The target was the UPF0146 protein OE_4661R from Halobacterium salinarum, modelled with the sequence: MTQPPTVAAVLAAHSRVVEVGIGARPDVAAALAERGCAVTATDIEACTVPETVRFVRDDVTDPERAVYEAADAVYALRCPPELQRAVVDVAGAVGAACYLTTLGGEPVVVPVSERRTVASGALFVARDA

The starting design was a 70-residue minibinder with the sequence: NPFAGLSPAEMRTLEDIADWFRYAVYGLRKKTDLSDAQIAAIVEKILIHRFPRFDPELIKRFVEENISKQ

The site was formed mostly by target loops. It comprised a basic pair (Arg25 and Arg78), a set of nonpolar side chains (Ile44, Pro80, Leu83 and Leu103) and several acidic ones (Asp43, Glu45, Asp59, Glu82 and Glu106). The binder met it chiefly through its first helix, presenting Asp16 and Asp19 to the basic pair, Trp20, Tyr23 and Tyr26 to the nonpolar residues and their neighbours, and Arg22 and Lys30 to acidic residues.

All structures and binding effects were computed rather than measured. Each candidate was made from, and compared with, the best design up to that point, termed the baseline.

With Asp16Glu, the binder was predicted to grip the target less well. In the first helix, Asp16 had formed salt bridges with target Arg25 and Arg78, whereas glutamate lay against target Arg78 and Leu103 and formed neither bridge. Since the charge was unchanged, the extra methylene probably put the carboxylate out of register with the arginines.

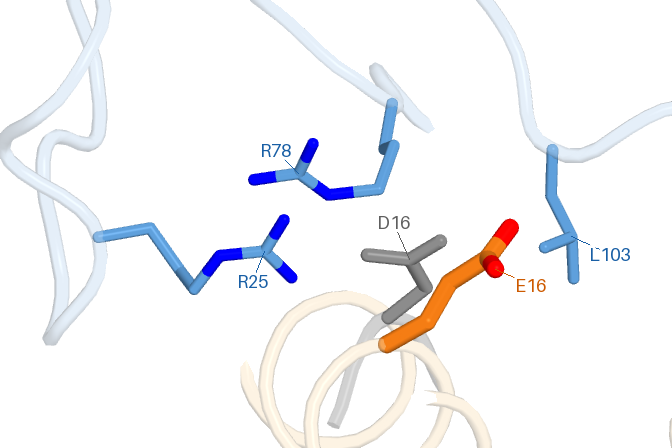
Asp16Glu is shown with target Arg25, Arg78 and Leu103, with the old side chain in gray, the new one in orange and target residues in blue. Each close-up shows one of several predicted models, with close polar atoms joined by dashes; the text counts only contacts that most of the models share.

The modelled interaction of the candidate carrying Trp20Tyr, Ala24Val, Gly27His and Lys30Arg kept about the strength of the baseline. In a shifted pose, binder Tyr20 retained target Pro80 and hydrogen-bonded to Glu82 but gave up the other tryptophan contacts. Binder Val24 had no stable partner, His27 met target Thr61, and Arg30 bridged target Asp59 and Asp62. Gains and losses may have cancelled, and the substitutions were not kept.

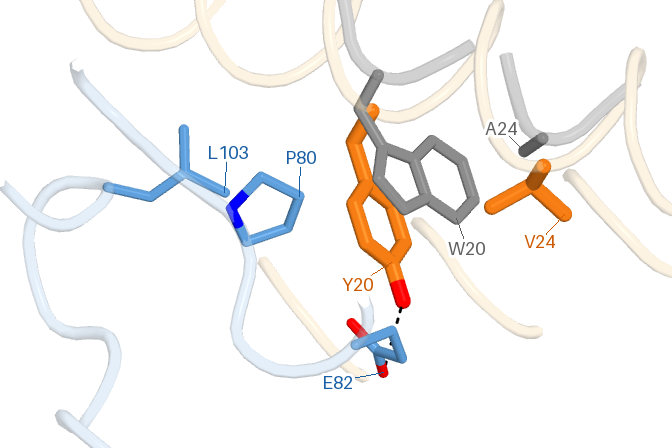
Trp20Tyr and Ala24Val are shown with target Pro80, Glu82 and Leu103, the old binder overlaid on the new pose.

With Asp16Glu, Ile17Thr, Tyr26Arg and Lys30Arg, all in the first helix, predicted binding weakened sharply. The binder could not be placed reliably, so no new contacts could be assigned. Asp16Glu had been unfavorable alone, and removing the binder's Tyr26 ring from target Ile44 and Asp59 may have added to the cost.

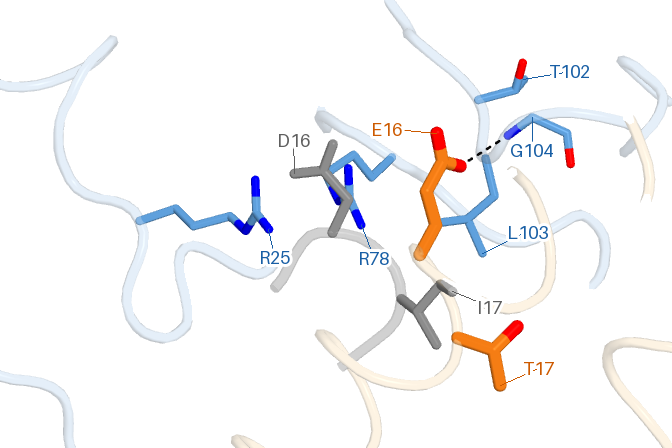
Asp16Glu and Ile17Thr are shown with target Arg25, Arg78, Thr102, Leu103 and Gly104.

Tyr23Asp was introduced into the binder; computed affinity fell far below the baseline. The tyrosine had nestled among target Gly21, Asp43, Ile44, Pro80 and Leu83 and hydrogen-bonded to the Ile44 backbone. No dependable pose emerged for the candidate. Aspartate presumably covered little of that surface while bringing a negative charge near target Asp43.

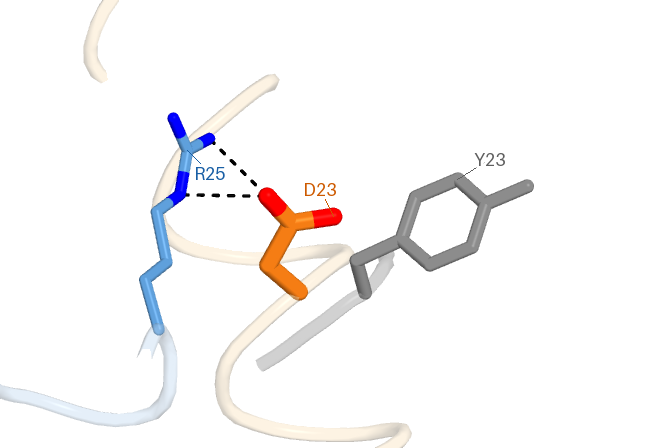
Tyr23Asp is shown with target Arg25, the old binder overlaid on the new pose.

With Tyr23Thr, the binder was expected to hold the target far more weakly, and its placement was again uncertain. Because threonine is neutral, charge repulsion could not account for both results at this position. Lost ring packing was a plausible shared cause, perhaps compounded here by the poor fit of a β-branched residue in a helix.

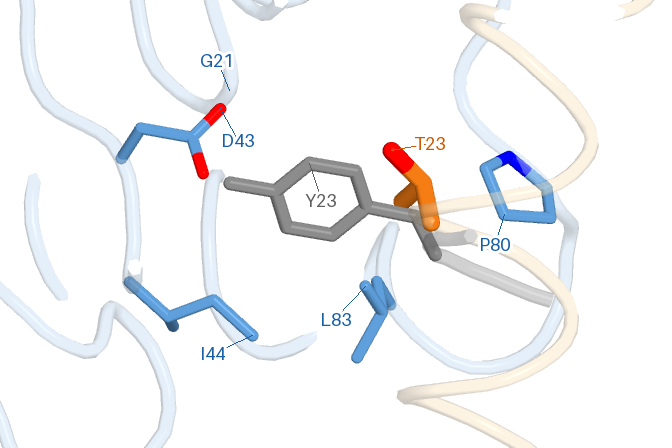
Tyr23Thr is shown with target Gly21, Asp43, Ile44, Pro80 and Leu83.

The interaction made by the Arg12Gln candidate was predicted to be about as strong as that of the baseline. In the binder's first helix, both arginine and glutamine only grazed target Arg25. Removing a positive charge at so marginal a contact apparently mattered little, and the starting design remained the baseline.

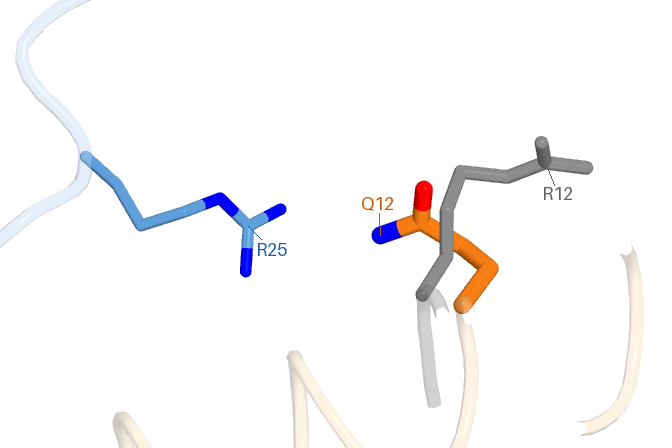
Arg12Gln is shown with target Arg25.

With Trp20Val, Tyr26Arg, Ser68Lys and Lys69Asn, modelled binding weakened greatly. Binder Trp20 had covered target Arg78, Pro80, Leu103 and Glu106, and binder Tyr26 had rested on target Ile44 and Asp59. Positions 68 and 69, in the binder's tail, had made no lasting contact. The two aromatic replacements were therefore the likelier causes, although the new complex was too uncertain to interpret.

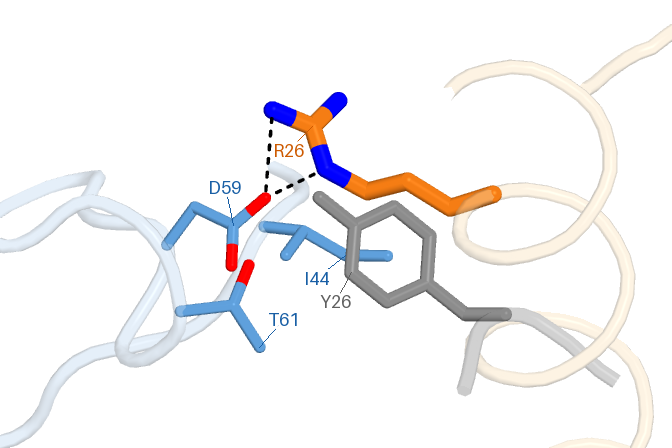
Tyr26Arg is shown with target Ile44, Asp59 and Thr61.

Asp19Thr, Trp20Leu, Tyr26Arg and Leu34Met were combined; predicted affinity decreased relative to the baseline. The substitutions removed the same two rings, along with the binder carboxylate at position 19 that had paired with target Arg78. Binder Leu34 lay in a loop without a regular target partner. No reliable arrangement was obtained, and the loss could not be assigned to one substitution.

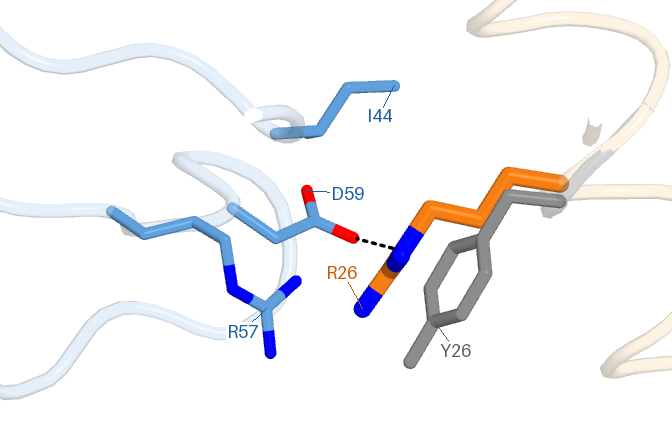
Tyr26Arg is shown with target Ile44, Arg57 and Asp59, the old binder overlaid on the new pose.

With Ala24Trp, the binder was predicted to grip the target slightly better. Alanine in the first helix had touched only target Pro80, while the larger indole also reached Glu82. The pose shifted, pairing binder Glu15 with target Arg25 but separating binder Trp20 from target Glu106. This exchange may explain why the gain was small. The candidate became the baseline.

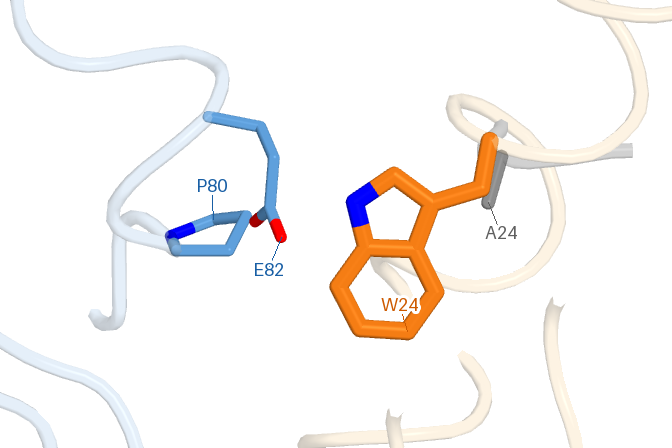
Ala24Trp is shown with target Pro80 and Glu82, the old binder overlaid on the new pose.

The computed interaction of the Tyr23Trp candidate roughly kept the strength of the new baseline. Tryptophan preserved the tyrosine's contacts with target Gly21, Ile44 and Leu83 and extended to Asp43, Asp59 and Val60. Packing was lost elsewhere, including that of binder Ile17 on target Leu103, which may have offset the larger ring's reach. Tyrosine was retained.

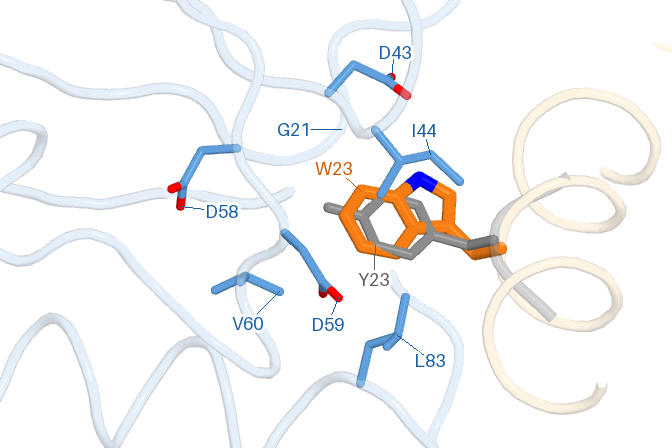
Tyr23Trp is shown with target residues including Gly21, Asp43, Ile44, Asp59, Val60 and Leu83.

With Arg12Glu, Asp19Thr, Trp20Val and Arg22Lys, predicted binding improved greatly. The pose shifted again, and binder Glu12 formed a salt bridge with target Arg78, supplying a complementary charge to the basic part of the site. Binder Thr19 settled on target Pro80 and Leu103, where the baseline's Asp19 had made only glancing contacts. Binder Lys22 kept the bridges to target Asp43 and Glu45 and added packing on Ile44.

Binder Val20 gave up the tryptophan's extensive contacts and merely brushed target Leu103, while binder Asp16 gained a hydrogen bond to the backbone of target Gly104 and lost its bridge to Arg25. Removing the bulky ring may have let the helix reseat, but no substitution was tested in isolation. All four were carried forward.

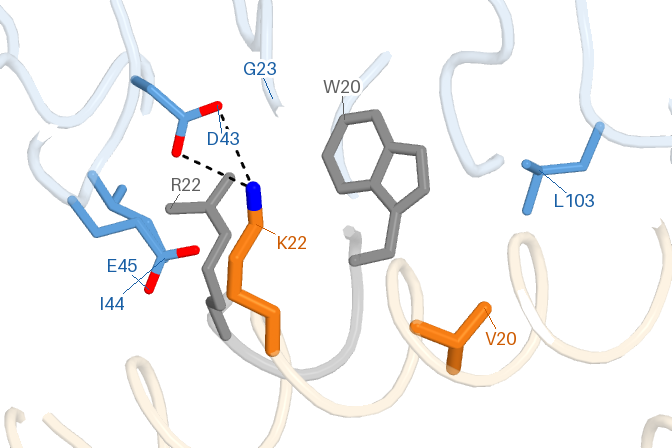
Trp20Val and Arg22Lys are shown with target Gly23, Asp43, Ile44, Glu45 and Leu103, the old binder overlaid on the new pose.

Val20Leu, Lys30Arg, Arg50Ile and Gln70Tyr were made together; computed affinity dropped steeply from the baseline. Binder Leu20 gained packing on target Pro80 and Leu103, as did the terminal Tyr70 on target Glu45. However, Ile50 in the binder's second helix could not replace the arginine's salt bridges to target Glu82 and Glu106, and binder Arg30 kept target Asp59 but not Asp62. Binder Tyr26 also left target Asp59. The lost polar contacts probably outweighed the added packing.

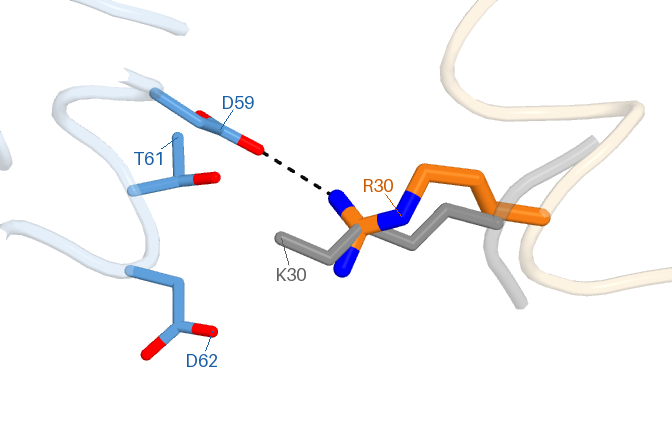
Lys30Arg is shown with target Asp59, Thr61 and Asp62.

With Trp24Ala, the binder was predicted to grip the target better. The tryptophan had hydrogen-bonded to target Glu82, whereas the restored alanine made no persistent contact, so the contacts did not explain the gain. Tryptophan had been slightly favored here earlier, which suggested that the value of bulk at this position depended on the pose and neighbouring residues. This candidate became the baseline.

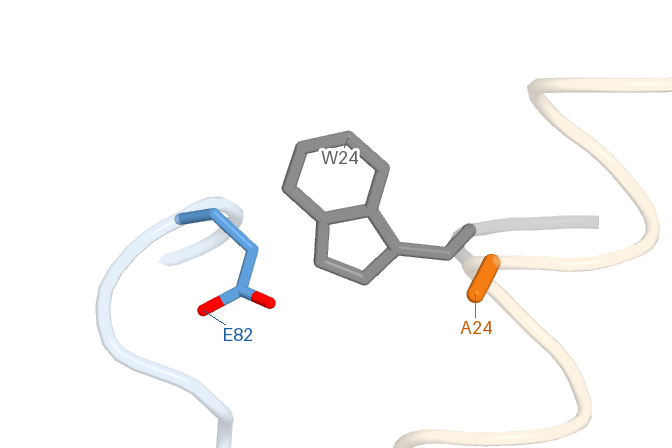
Trp24Ala is shown with target Glu82.

The interaction made by the Tyr23Asn candidate approximately matched the baseline in modelled strength. Tyrosine had lain against target Ile44 and Leu83, which asparagine scarcely reached, while binder Lys22 and Lys30 gained bridges to target Glu45 and Asp62, respectively. These may have compensated. An aromatic ring was thus not indispensable in this background, although the substitution was not adopted.

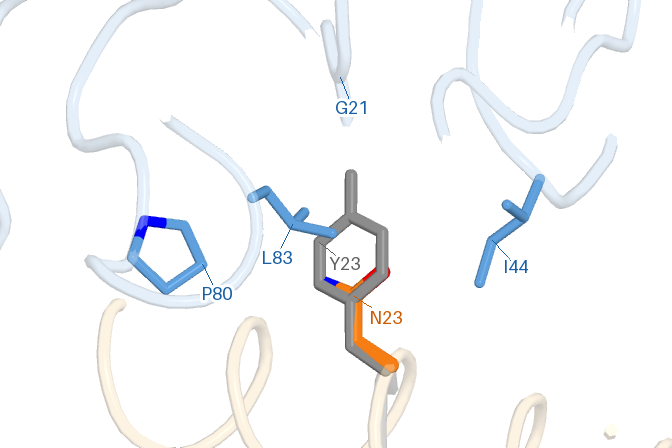
Tyr23Asn is shown with target Gly21, Ile44, Pro80 and Leu83.

With Tyr23Ser, predicted binding weakened markedly. Serine lost target Ile44 and only skimmed Leu83, and the extra salt bridges seen with asparagine did not appear. Uncompensated loss of packing was one possible explanation, though the contacts accounted only partly for so large a difference between two small polar residues.

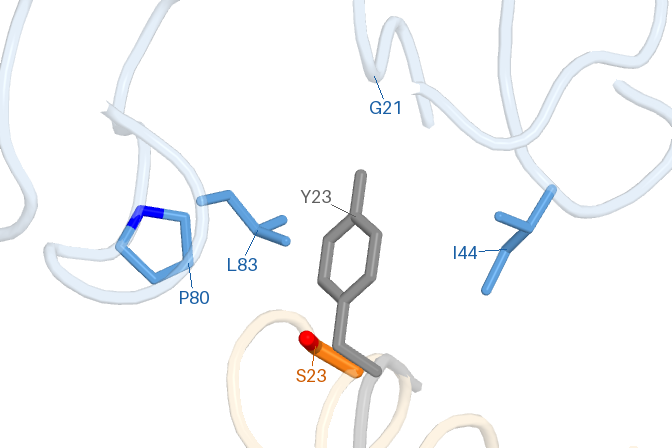
Tyr23Ser is shown with target Gly21, Ile44, Pro80 and Leu83.

Gln70Trp was placed at the binder's C-terminus; expected affinity decreased slightly relative to the baseline. Glutamine had made only faint contact with target Arg57, whereas tryptophan rested on target Ile44 and Glu45. Elsewhere, binder Glu12 parted from target Arg78 and binder Thr19 from target Leu103. Packing by a probably mobile terminus seemed to offer no net benefit.

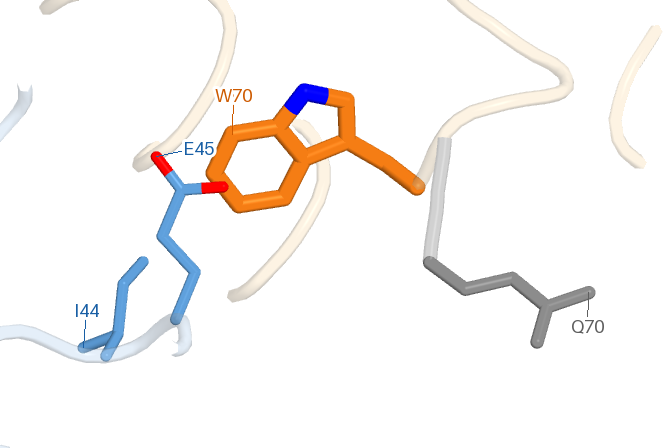
Gln70Trp is shown with target Ile44 and Glu45.

With Gln38Glu, the binder's computed grip on the target was about the same. Neither side chain, in the second helix, engaged the target consistently, and the baseline was retained. The contacts of binder Glu12 with target Arg78 and binder Thr19 with target Leu103 disappeared here too, suggesting that their absence alone was a poor guide to outcome.

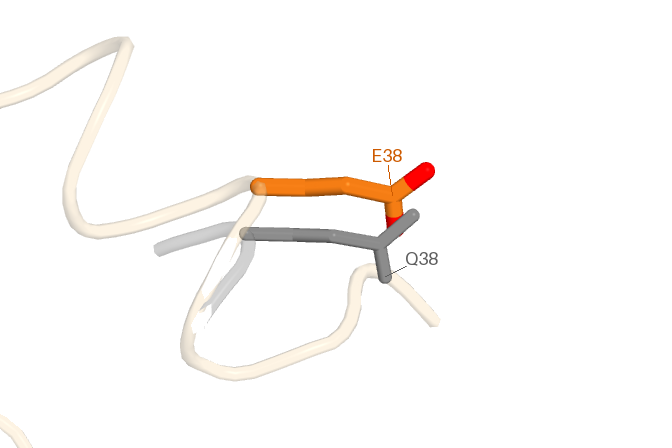
Gln38Glu is shown with no target residue near enough to be drawn.

The predicted interaction of the candidate bearing Glu12Trp, Asp16Glu, Tyr26Met and Arg50Ile lost much strength against the baseline. No trustworthy pose was found. All four binder positions had made polar contacts: Glu12 and Asp16 with the target's basic region, Tyr26 with target Asp59, and Arg50 with target Glu82 and Glu106. Several parts of the interface were probably disturbed at once.

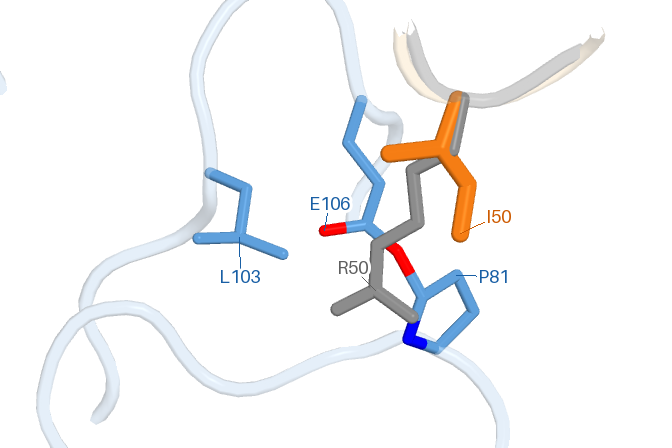
Arg50Ile is shown with target Pro81, Leu103 and Glu106, the old binder overlaid on the new pose.

With Ala4Gly, Asp16Glu, Lys22Arg and Tyr26Arg, modelled binding weakened. In an altered pose, binder Glu16 lacked the aspartate's bridges to target Arg25 and Arg78 and lay near target Glu82 and Glu106, where repulsion was likely. Binder Arg22 paired with target Glu45 instead of Asp43. Binder Arg26 bridged target Asp59, but binder Lys30 lost that same partner, and the binder's loop position 4 stayed out of the interface. The result agreed with that of Asp16Glu alone, without excluding effects of the other substitutions.

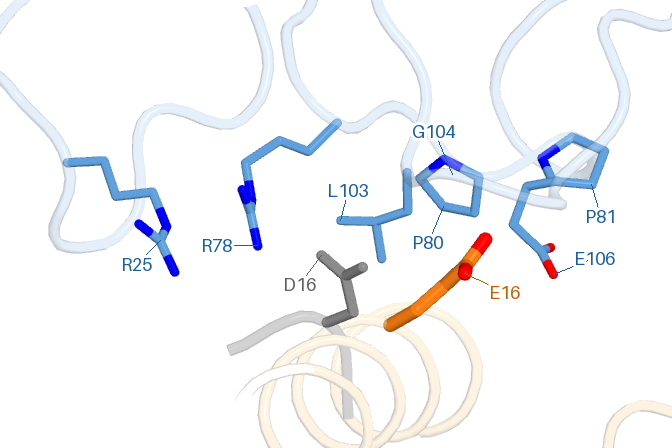
Asp16Glu is shown with target residues including Arg25, Arg78, Pro80, Leu103 and Glu106.

The best design overall was the baseline established by Trp24Ala. It differed from the start by Arg12Glu, Asp19Thr, Trp20Val and Arg22Lys, had a confidently modelled interface, and was predicted to bind far better than the starting design.

Its sequence was: NPFAGLSPAEMETLEDIATVFKYAVYGLRKKTDLSDAQIAAIVEKILIHRFPRFDPELIKRFVEENISKQ

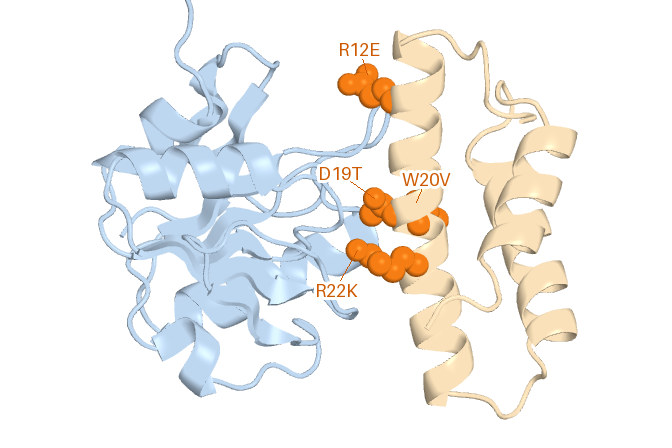
The whole final complex is shown with the target in pale blue, the binder in pale orange and the side chains that differ from the start as orange spheres.

Taken together, the predictions favored a helix with acidic residues toward one end, packing residues in the middle and basic residues toward the other end. Binder Glu12, Glu15 and Asp16 faced target Arg25 and Arg78, with the short aspartate preferred at position 16. Binder Thr19 covered target Pro80 and Leu103, accompanied by small side chains at positions 20 and 24. Binder Tyr23 lay on target Ile44 and Leu83, and binder Tyr26 combined packing on target Ile44 with a hydrogen bond to Asp59. Positive side chains completed the interface: binder Lys22 at target Asp43, Lys30 at target Asp59, and Arg50, from the second helix, at target Glu82 and Glu106.

The predictions disfavored glutamate at binder position 16 and aspartate, threonine or serine at position 23, although tryptophan and asparagine were each tolerated there in the background tested. Every candidate that replaced binder Tyr26 or Arg50 also fared worse, which argued for keeping both, though neither was changed alone. Added bulk was not a dependable route to stronger predicted binding, and the favored design instead paired moderate packing with charges matched across the site.